# Antibody edits against the ribonuclease P protein component

The target is the ribonuclease P protein component from Cytophagales, possibly one domain of it.

Target sequence: MEGTNHTYRKYSFPKRERLSSKKLIDALFTKGASFYFYPFSVRFLLADENTTCHQFMVSVSKRNFKRAVDRNRIKRLIRESYRLHKHLLDEHLPQGKFLLIAYIYTGKEIHPYDFIESKLVDSFRRLKSKMDQ

Starting antibody, heavy and light variable domains, each numbered sequentially: VH: DVQLQESGPSLVKPSQTLSLTCSVTGDSDPEDHWSWIRKFPGNRLEYMGYVTYKGKTRYNPSLKSRISITRDTSKNQYYLDLNSVTTEDTATYYCANNDLEYWGQGTLVTVSA VL: DIVLTQSPATLSVTPGNSVSLSCRASQSISTVLHWYQQKSHESPRLLIKYVKFRNSGIPSRFRGRGRGTRFRLSINSVETEDFGMYFCQQDTRFPYTFGGGTKLEIK

The structures and their effects on binding are computed from models, and no experiment has yet tested them.

## Heavy-chain D99F

The edit replaces an acidic residue in CDR-H3 with an aromatic one. In the starting design, heavy-chain D99 forms a salt bridge with the target's R125, packs against it and makes a backbone hydrogen bond to it. The candidate ranks higher than the start and becomes the current lead. F99 now packs on the target's R125 and K128, while heavy-chain E101 gains a salt bridge with R126 and heavy-chain D29 loses its own. A plausible reason is that the ring packs well against the long side chains of arginine and lysine, which repays the lost charge pair.

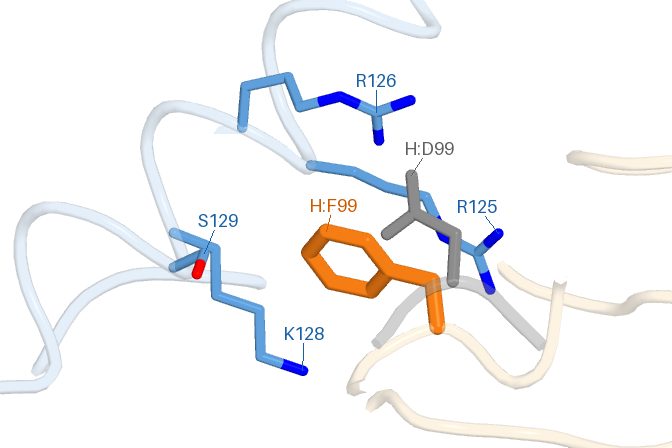
Heavy-chain D99F beside the target's R125, R126, K128 and S129, with the old side chain in gray, the new one in orange and the target's residues in blue. Here and below, any dashes link polar atoms that lie close in one sampled model; the text follows the consensus of the predictions, so the two can differ.

## Light-chain R93K

Light-chain R93 lies in CDR-L3 and has no steady contact with the target. The edit to lysine keeps the positive charge but changes the shape of the group that carries it. The candidate ranks level with the current lead, which stays in place. K93 finds no steady contact either, so a neutral result is unsurprising: the charge is conserved at a position that seems to do little at the interface.

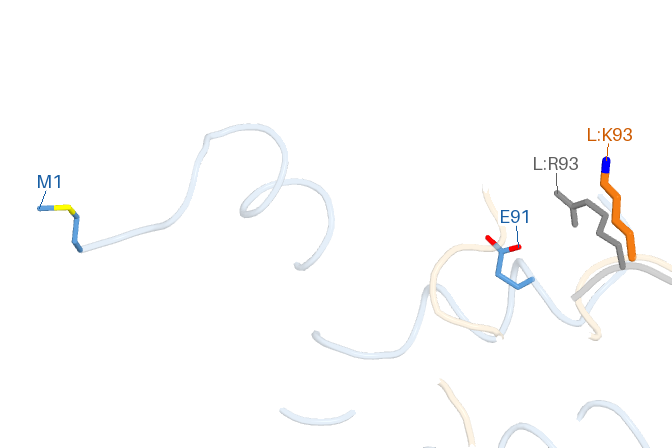
Light-chain R93K, with the target's M1 and E91.

## Heavy-chain S28F with light-chain T92V

Two edits arrive together. Heavy-chain S28, in CDR-H1, has no steady target contact, and light-chain T92, in CDR-L3, only brushes the target's E91. One edit brings in a large aromatic side chain; the other exchanges a hydroxyl for a methyl group. This pair ranks higher and is carried forward as the current lead. V92 now packs on E91, whereas F28 still touches nothing steadily. The extra methyl group may favor that packing, but the two edits are not separated, so neither can claim the gain.

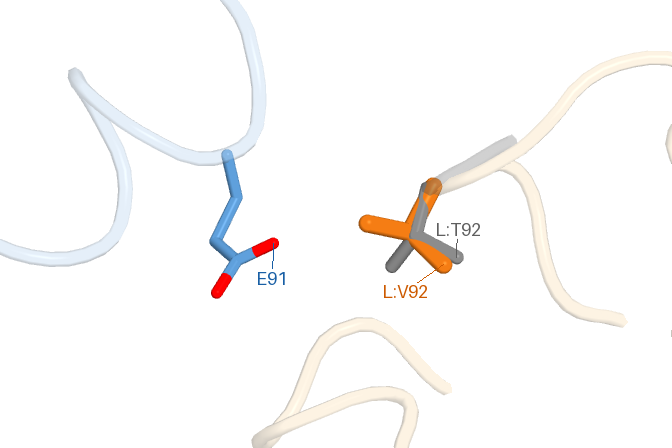
Light-chain T92V at the target's E91.

## Heavy-chain K56H with light-chain F53M

Heavy-chain K56, in CDR-H2, forms a salt bridge with the target's D132 and packs on Q133. Light-chain F53, in CDR-L2, packs on the target's H85, E117, S118 and V121. The edits put histidine and methionine in their places. The candidate falls far below the current lead and is set aside. M53 keeps most of the old packing, losing only H85, but H56 has no steady contact. Heavy-chain H33 and Y50 also lose hydrogen bonds around S129 and D132, though D29 gains a salt bridge with R126. Histidine, often uncharged, is probably a poor substitute for lysine beside an acid, although the pair leaves the blame shared.

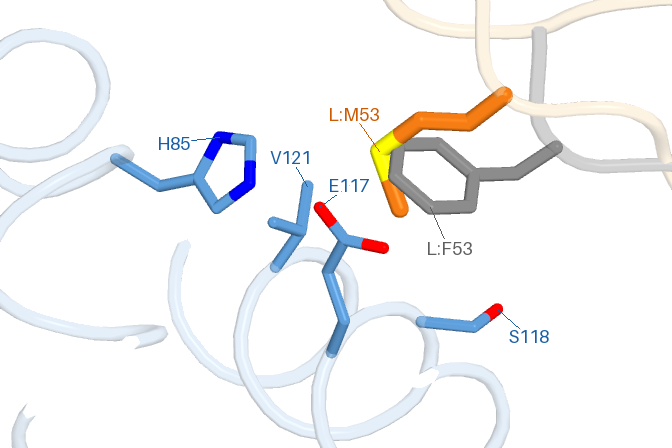
Light-chain F53M with the target's H85, E117, S118 and V121.

## Heavy-chain E101D

This CDR-H3 edit keeps the negative charge and shortens the side chain. In the current lead, heavy-chain E101 forms a salt bridge with the target's R125 but also sits close to D122, a residue of like charge. There is no real change in rank, and the lead is retained. D101 makes no steady contact, while heavy-chain D29 gains a salt bridge with the target's R126. The shorter acid probably falls short of R125, and the new salt bridge may offset that loss.

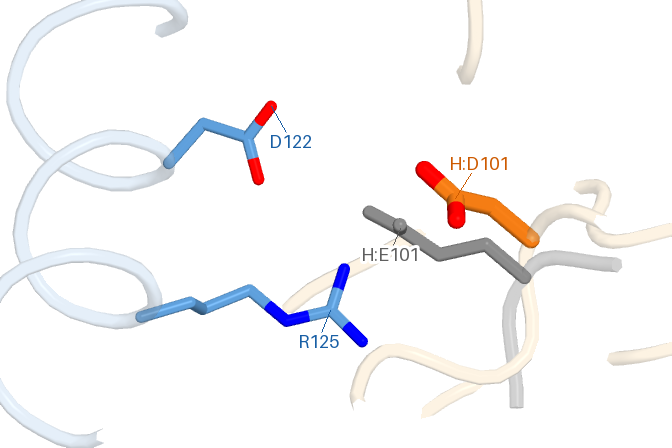
Heavy-chain E101D near the target's D122 and R125.

## Heavy-chain Y53R with light-chain S30G

Heavy-chain Y53, in CDR-H2, lightly touches the target's Q133; light-chain S30, in CDR-L1, packs on E91. Arginine replaces the first and glycine the second. The result ranks far lower, so the current lead stands. R53 touches Q133 as lightly as tyrosine did, and G30 is left with only a faint contact to E91. Heavy-chain H33 and Y50 lose their hydrogen bonds to D132. Glycine has no side chain with which to pack, which may explain part of the fall, but this pair cannot show how much.

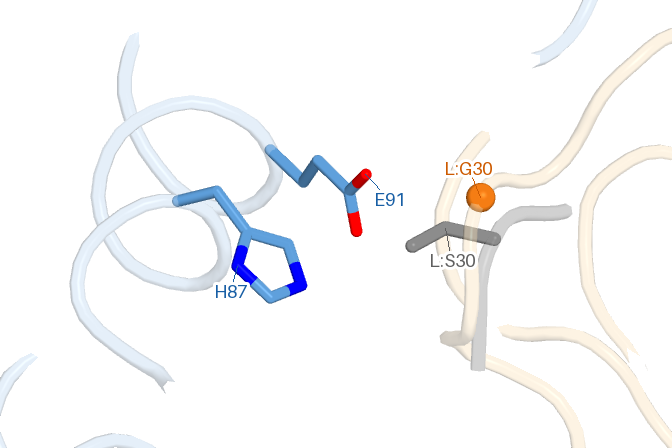
Light-chain S30G with the target's H87 and E91.

## Light-chain T31V with light-chain D91I

Both edits put branched hydrophobic residues in the light chain. T31, in CDR-L1, grazes the target's H87 and L88; D91, in CDR-L3, makes a backbone hydrogen bond to K128. Ranking far lower, the candidate is not adopted. V31 keeps the same faint contacts, but I91 loses the hydrogen bond and merely grazes H92. Across the interface, heavy-chain H33, Y50 and K56 lose polar contacts with D132, despite a new salt bridge from heavy-chain D29 to R126. An uncharged, greasy side chain is probably unsuited to the basic surroundings of position 91, though the edits were tried only as a pair.

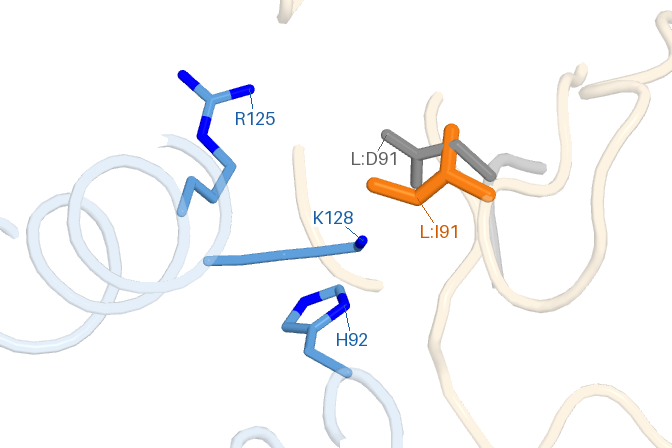
Light-chain D91I beside the target's H92, R125 and K128.

## Heavy-chain Y53R with light-chain D91S

Here arginine at heavy-chain position 53 is paired with serine at light-chain position 91. As before, Y53 only brushes the target's Q133, and D91 makes a backbone hydrogen bond to K128. The candidate ranks lower, and the lead does not change. R53 still brushes Q133, while S91 loses the hydrogen bond and is left near H92. Heavy-chain D29 gains a salt bridge with R126, evidently not enough to compensate. Serine is polar but has no charge to offer the nearby basic residues, a possible reason for the drop that Y53R may share.

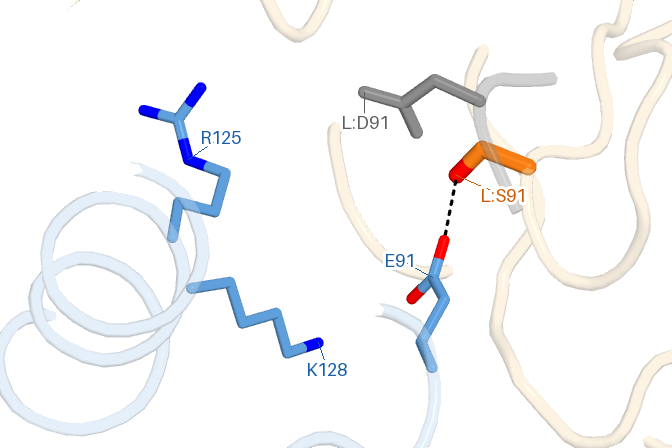
Light-chain D91S with the target's E91, R125 and K128.

## Heavy-chain E31G with light-chain Y96I

Heavy-chain E31, in CDR-H1, forms a salt bridge with the target's K130 and a backbone hydrogen bond to Q133. Light-chain Y96, in CDR-L3, hydrogen-bonds to K128. The edits remove the acid and the phenol. Even so, the candidate ranks about even with the current lead, which is kept. G31 just touches Q133, and I96 has no steady contact. Light-chain D91, however, gains a salt bridge with K128, and this new charge pair may make up for what is lost.

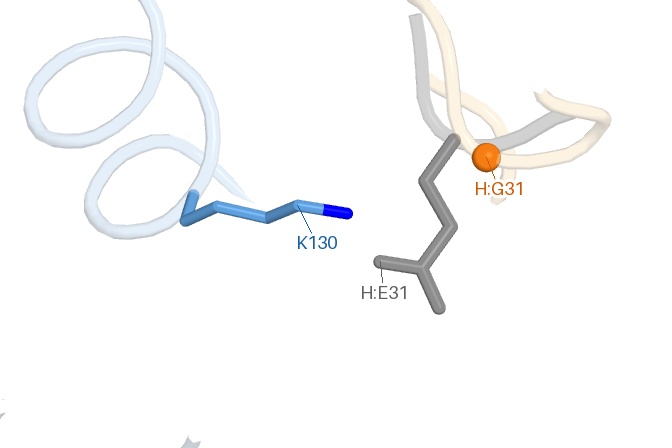
Heavy-chain E31G near the target's K130.

## Light-chain Y50G with light-chain K52Y

Both positions lie in CDR-L2. Light-chain Y50 packs on the target's L88, H92, V121 and R125 and hydrogen-bonds to H92, while K52 forms a salt bridge with E117. Glycine and tyrosine take their places. The candidate drops far below the lead and goes no further. Neither new residue makes a steady contact, and heavy-chain K56 also loses its packing on Q133. The likely reason is the combined loss of a large aromatic side chain and a positive charge facing an acid, in proportions the pair does not reveal.

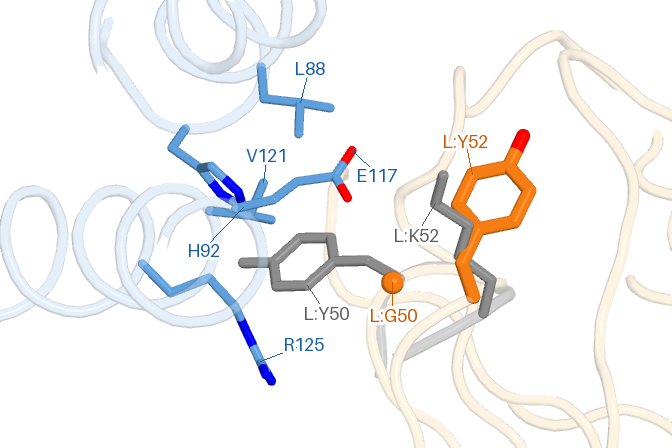
Light-chain Y50G and K52Y with the target's L88, H92, E117, V121 and R125.

## Heavy-chain T52N with light-chain H34Y

Heavy-chain T52, in CDR-H2, packs on the target's Q133, and light-chain H34, in CDR-L1, makes slight contact with R125. Asparagine and tyrosine replace them. The candidate ranks far lower, leaving the lead unchanged. Y34 does pack on R125, and heavy-chain Y53 and D29 gain contacts with Q133 and R126. N52, though, hardly reaches Q133, and heavy-chain H33, Y50 and K56 lose their polar contacts with D132. Losing so many partners for one acidic residue probably outweighs the added packing.

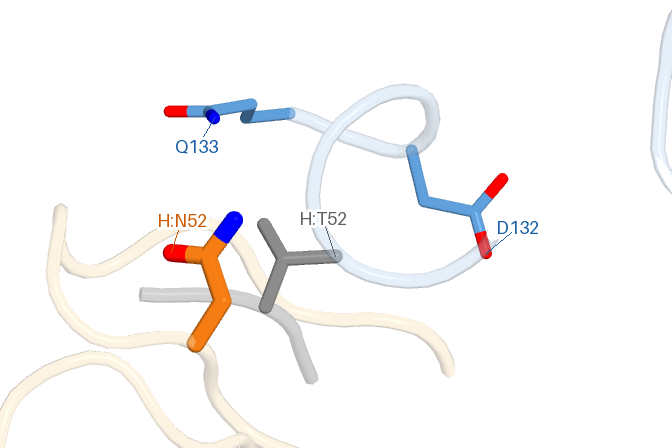
Heavy-chain T52N with the target's D132 and Q133.

## Light-chain N55D

Light-chain N55 lies in CDR-L2 without a steady target contact. The edit adds a negative charge at nearly the same size. The rank is essentially unchanged, and the lead remains as it was. D55 makes no steady contact either, which fits a position too remote for its charge to matter much.

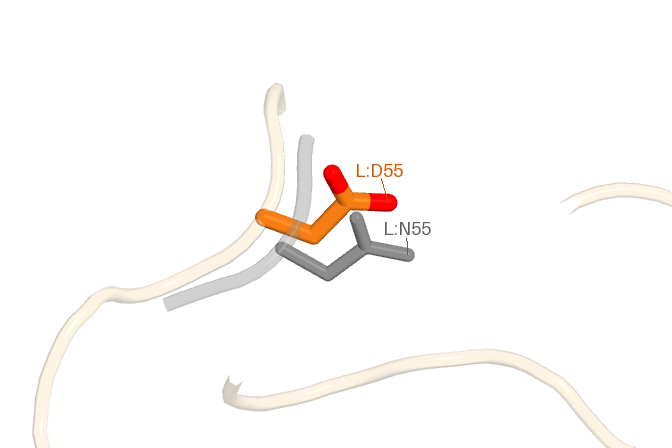
Light-chain N55D, with no target residue close enough to be drawn.

## Heavy-chain H33K with light-chain T31K

Heavy-chain H33, in CDR-H1, packs on the target's S129 and D132 and hydrogen-bonds to Q133 and to the backbone of S129 and D132. Light-chain T31 grazes H87 and L88. Lysine replaces both. The candidate ranks lower and is not carried forward. K33 forms a salt bridge with D132 but gives up S129 and Q133, while heavy-chain K56 loses its own salt bridge with D132 and heavy-chain Y50 its hydrogen bond. K31 adds only a faint touch on Y11. Two lysines may be competing for one acid, with no net gain in charge pairing.

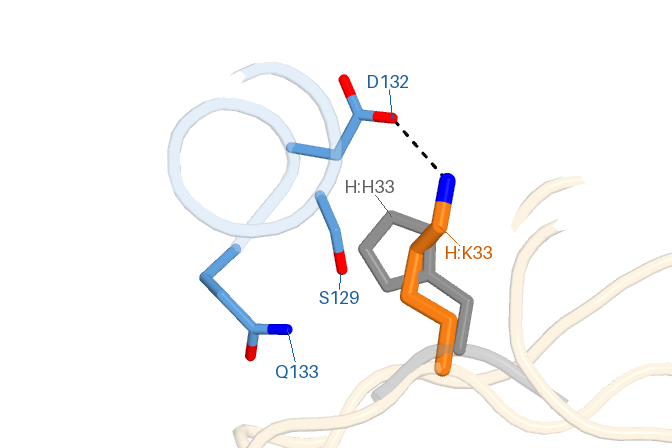
Heavy-chain H33K beside the target's S129, D132 and Q133.

## Light-chain S30G

Glycine at light-chain position 30 now appears alone, replacing the serine that packs on the target's E91. The candidate ranks lower, and the lead stays. G30 makes only slight contact with E91. This isolates the effect: the small serine side chain appears to earn its place through packing. The drop is smaller than when the same edit came with heavy-chain Y53R.

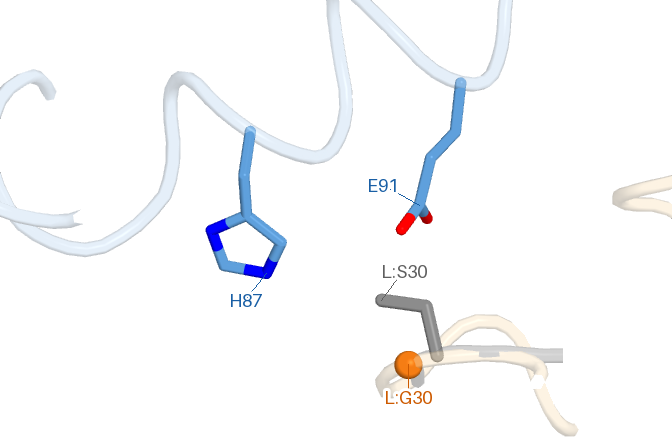
Light-chain S30G with the target's H87 and E91.

## Heavy-chain N98K with light-chain T31N

Heavy-chain N98, in CDR-H3, lightly touches the target's S129, and light-chain T31 grazes H87 and L88. The edits introduce lysine and asparagine. This candidate, too, ranks below the lead and is dropped. K98 forms a salt bridge with D132, and heavy-chain D29 gains one with R126, but heavy-chain H33 loses hydrogen bonds to D132 and Q133, and light-chain R67 loses one to Y11. The new lysine may displace H33 from D132, although T31N could also contribute.

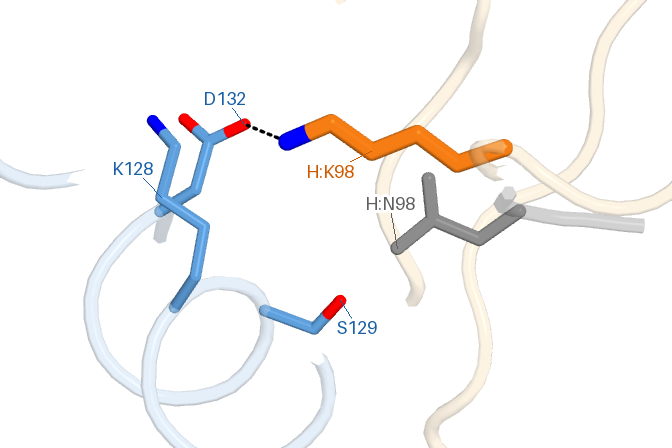
Heavy-chain N98K near the target's K128, S129 and D132.

## Heavy-chain W34R with light-chain N55D

Heavy-chain W34, in CDR-H1, and light-chain N55, in CDR-L2, both lack steady target contacts. One edit exchanges a large aromatic residue for a charged one; the other is the aspartate already tried alone. The candidate ranks higher and becomes the current lead. Neither new residue touches the target steadily, and heavy-chain H33 actually loses several contacts, so the contacts do not explain the gain. Since N55D alone made no real difference, W34R is the likelier source, but it was never tested by itself.

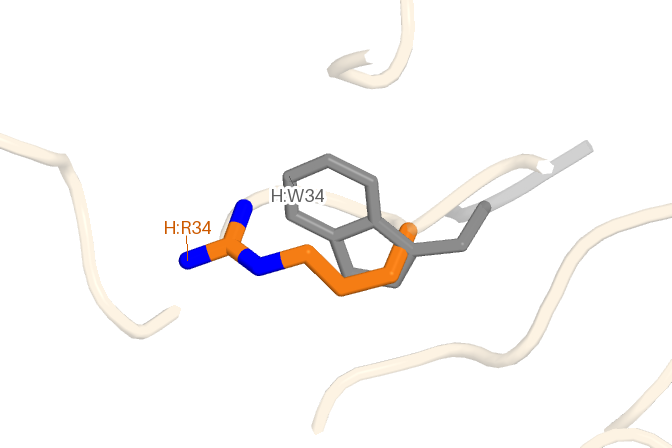
Heavy-chain W34R, with no target residue close enough to be drawn.

## The final design

The overall best is this last lead, which carries heavy-chain S28F, W34R and D99F with light-chain N55D and T92V. It ranks far higher than the starting antibody, and its predicted interface is confident.

Final antibody, heavy and light variable domains: VH: DVQLQESGPSLVKPSQTLSLTCSVTGDFDPEDHRSWIRKFPGNRLEYMGYVTYKGKTRYNPSLKSRISITRDTSKNQYYLDLNSVTTEDTATYYCANNFLEYWGQGTLVTVSA VL: DIVLTQSPATLSVTPGNSVSLSCRASQSISTVLHWYQQKSHESPRLLIKYVKFRDSGIPSRFRGRGRGTRFRLSINSVETEDFGMYFCQQDVRFPYTFGGGTKLEIK

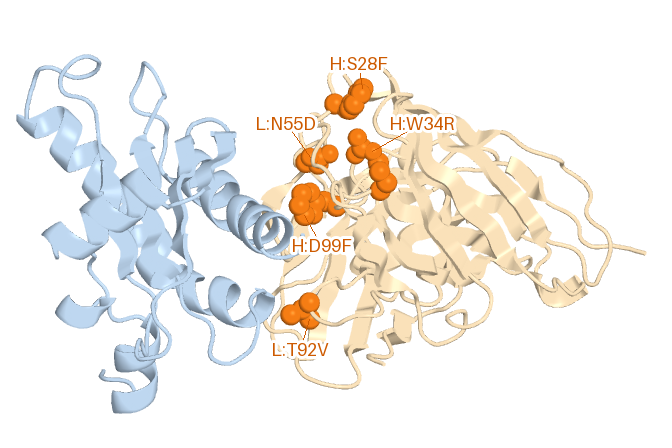
The whole final complex, with the target in pale blue, the binder in pale orange and the side chains that differ from the start as orange spheres.

## What this target wants from a binder

The predictions favor matching the target's mix of basic and acidic residues while packing against their longer side chains. At heavy-chain position 99, an aromatic residue does better than an acid against R125 and its neighbors. Around D132, they favor keeping heavy-chain K56 for its charge and Y50 and H33 for their hydrogen bonds: every candidate that loses the Y50 bond ranks lower, though always with other changes. Extra lysines at heavy-chain positions 33 and 98 reach D132 without helping, at least in the pairs tried.

On the light chain, a large aromatic at position 50 and a positive charge at position 52 appear valuable together, as do the small side chain of S30 and, more tentatively, the acid at position 91. Glycine at position 30 is best avoided; glycine at 50, and isoleucine or serine at 91, look unpromising but were tested only in pairs. Light-chain positions 55 and 93 tolerate the changes tried, as does heavy-chain position 101 when its acid is shortened. The benefit linked to heavy-chain W34R remains unexplained and is the least secure lesson to transfer.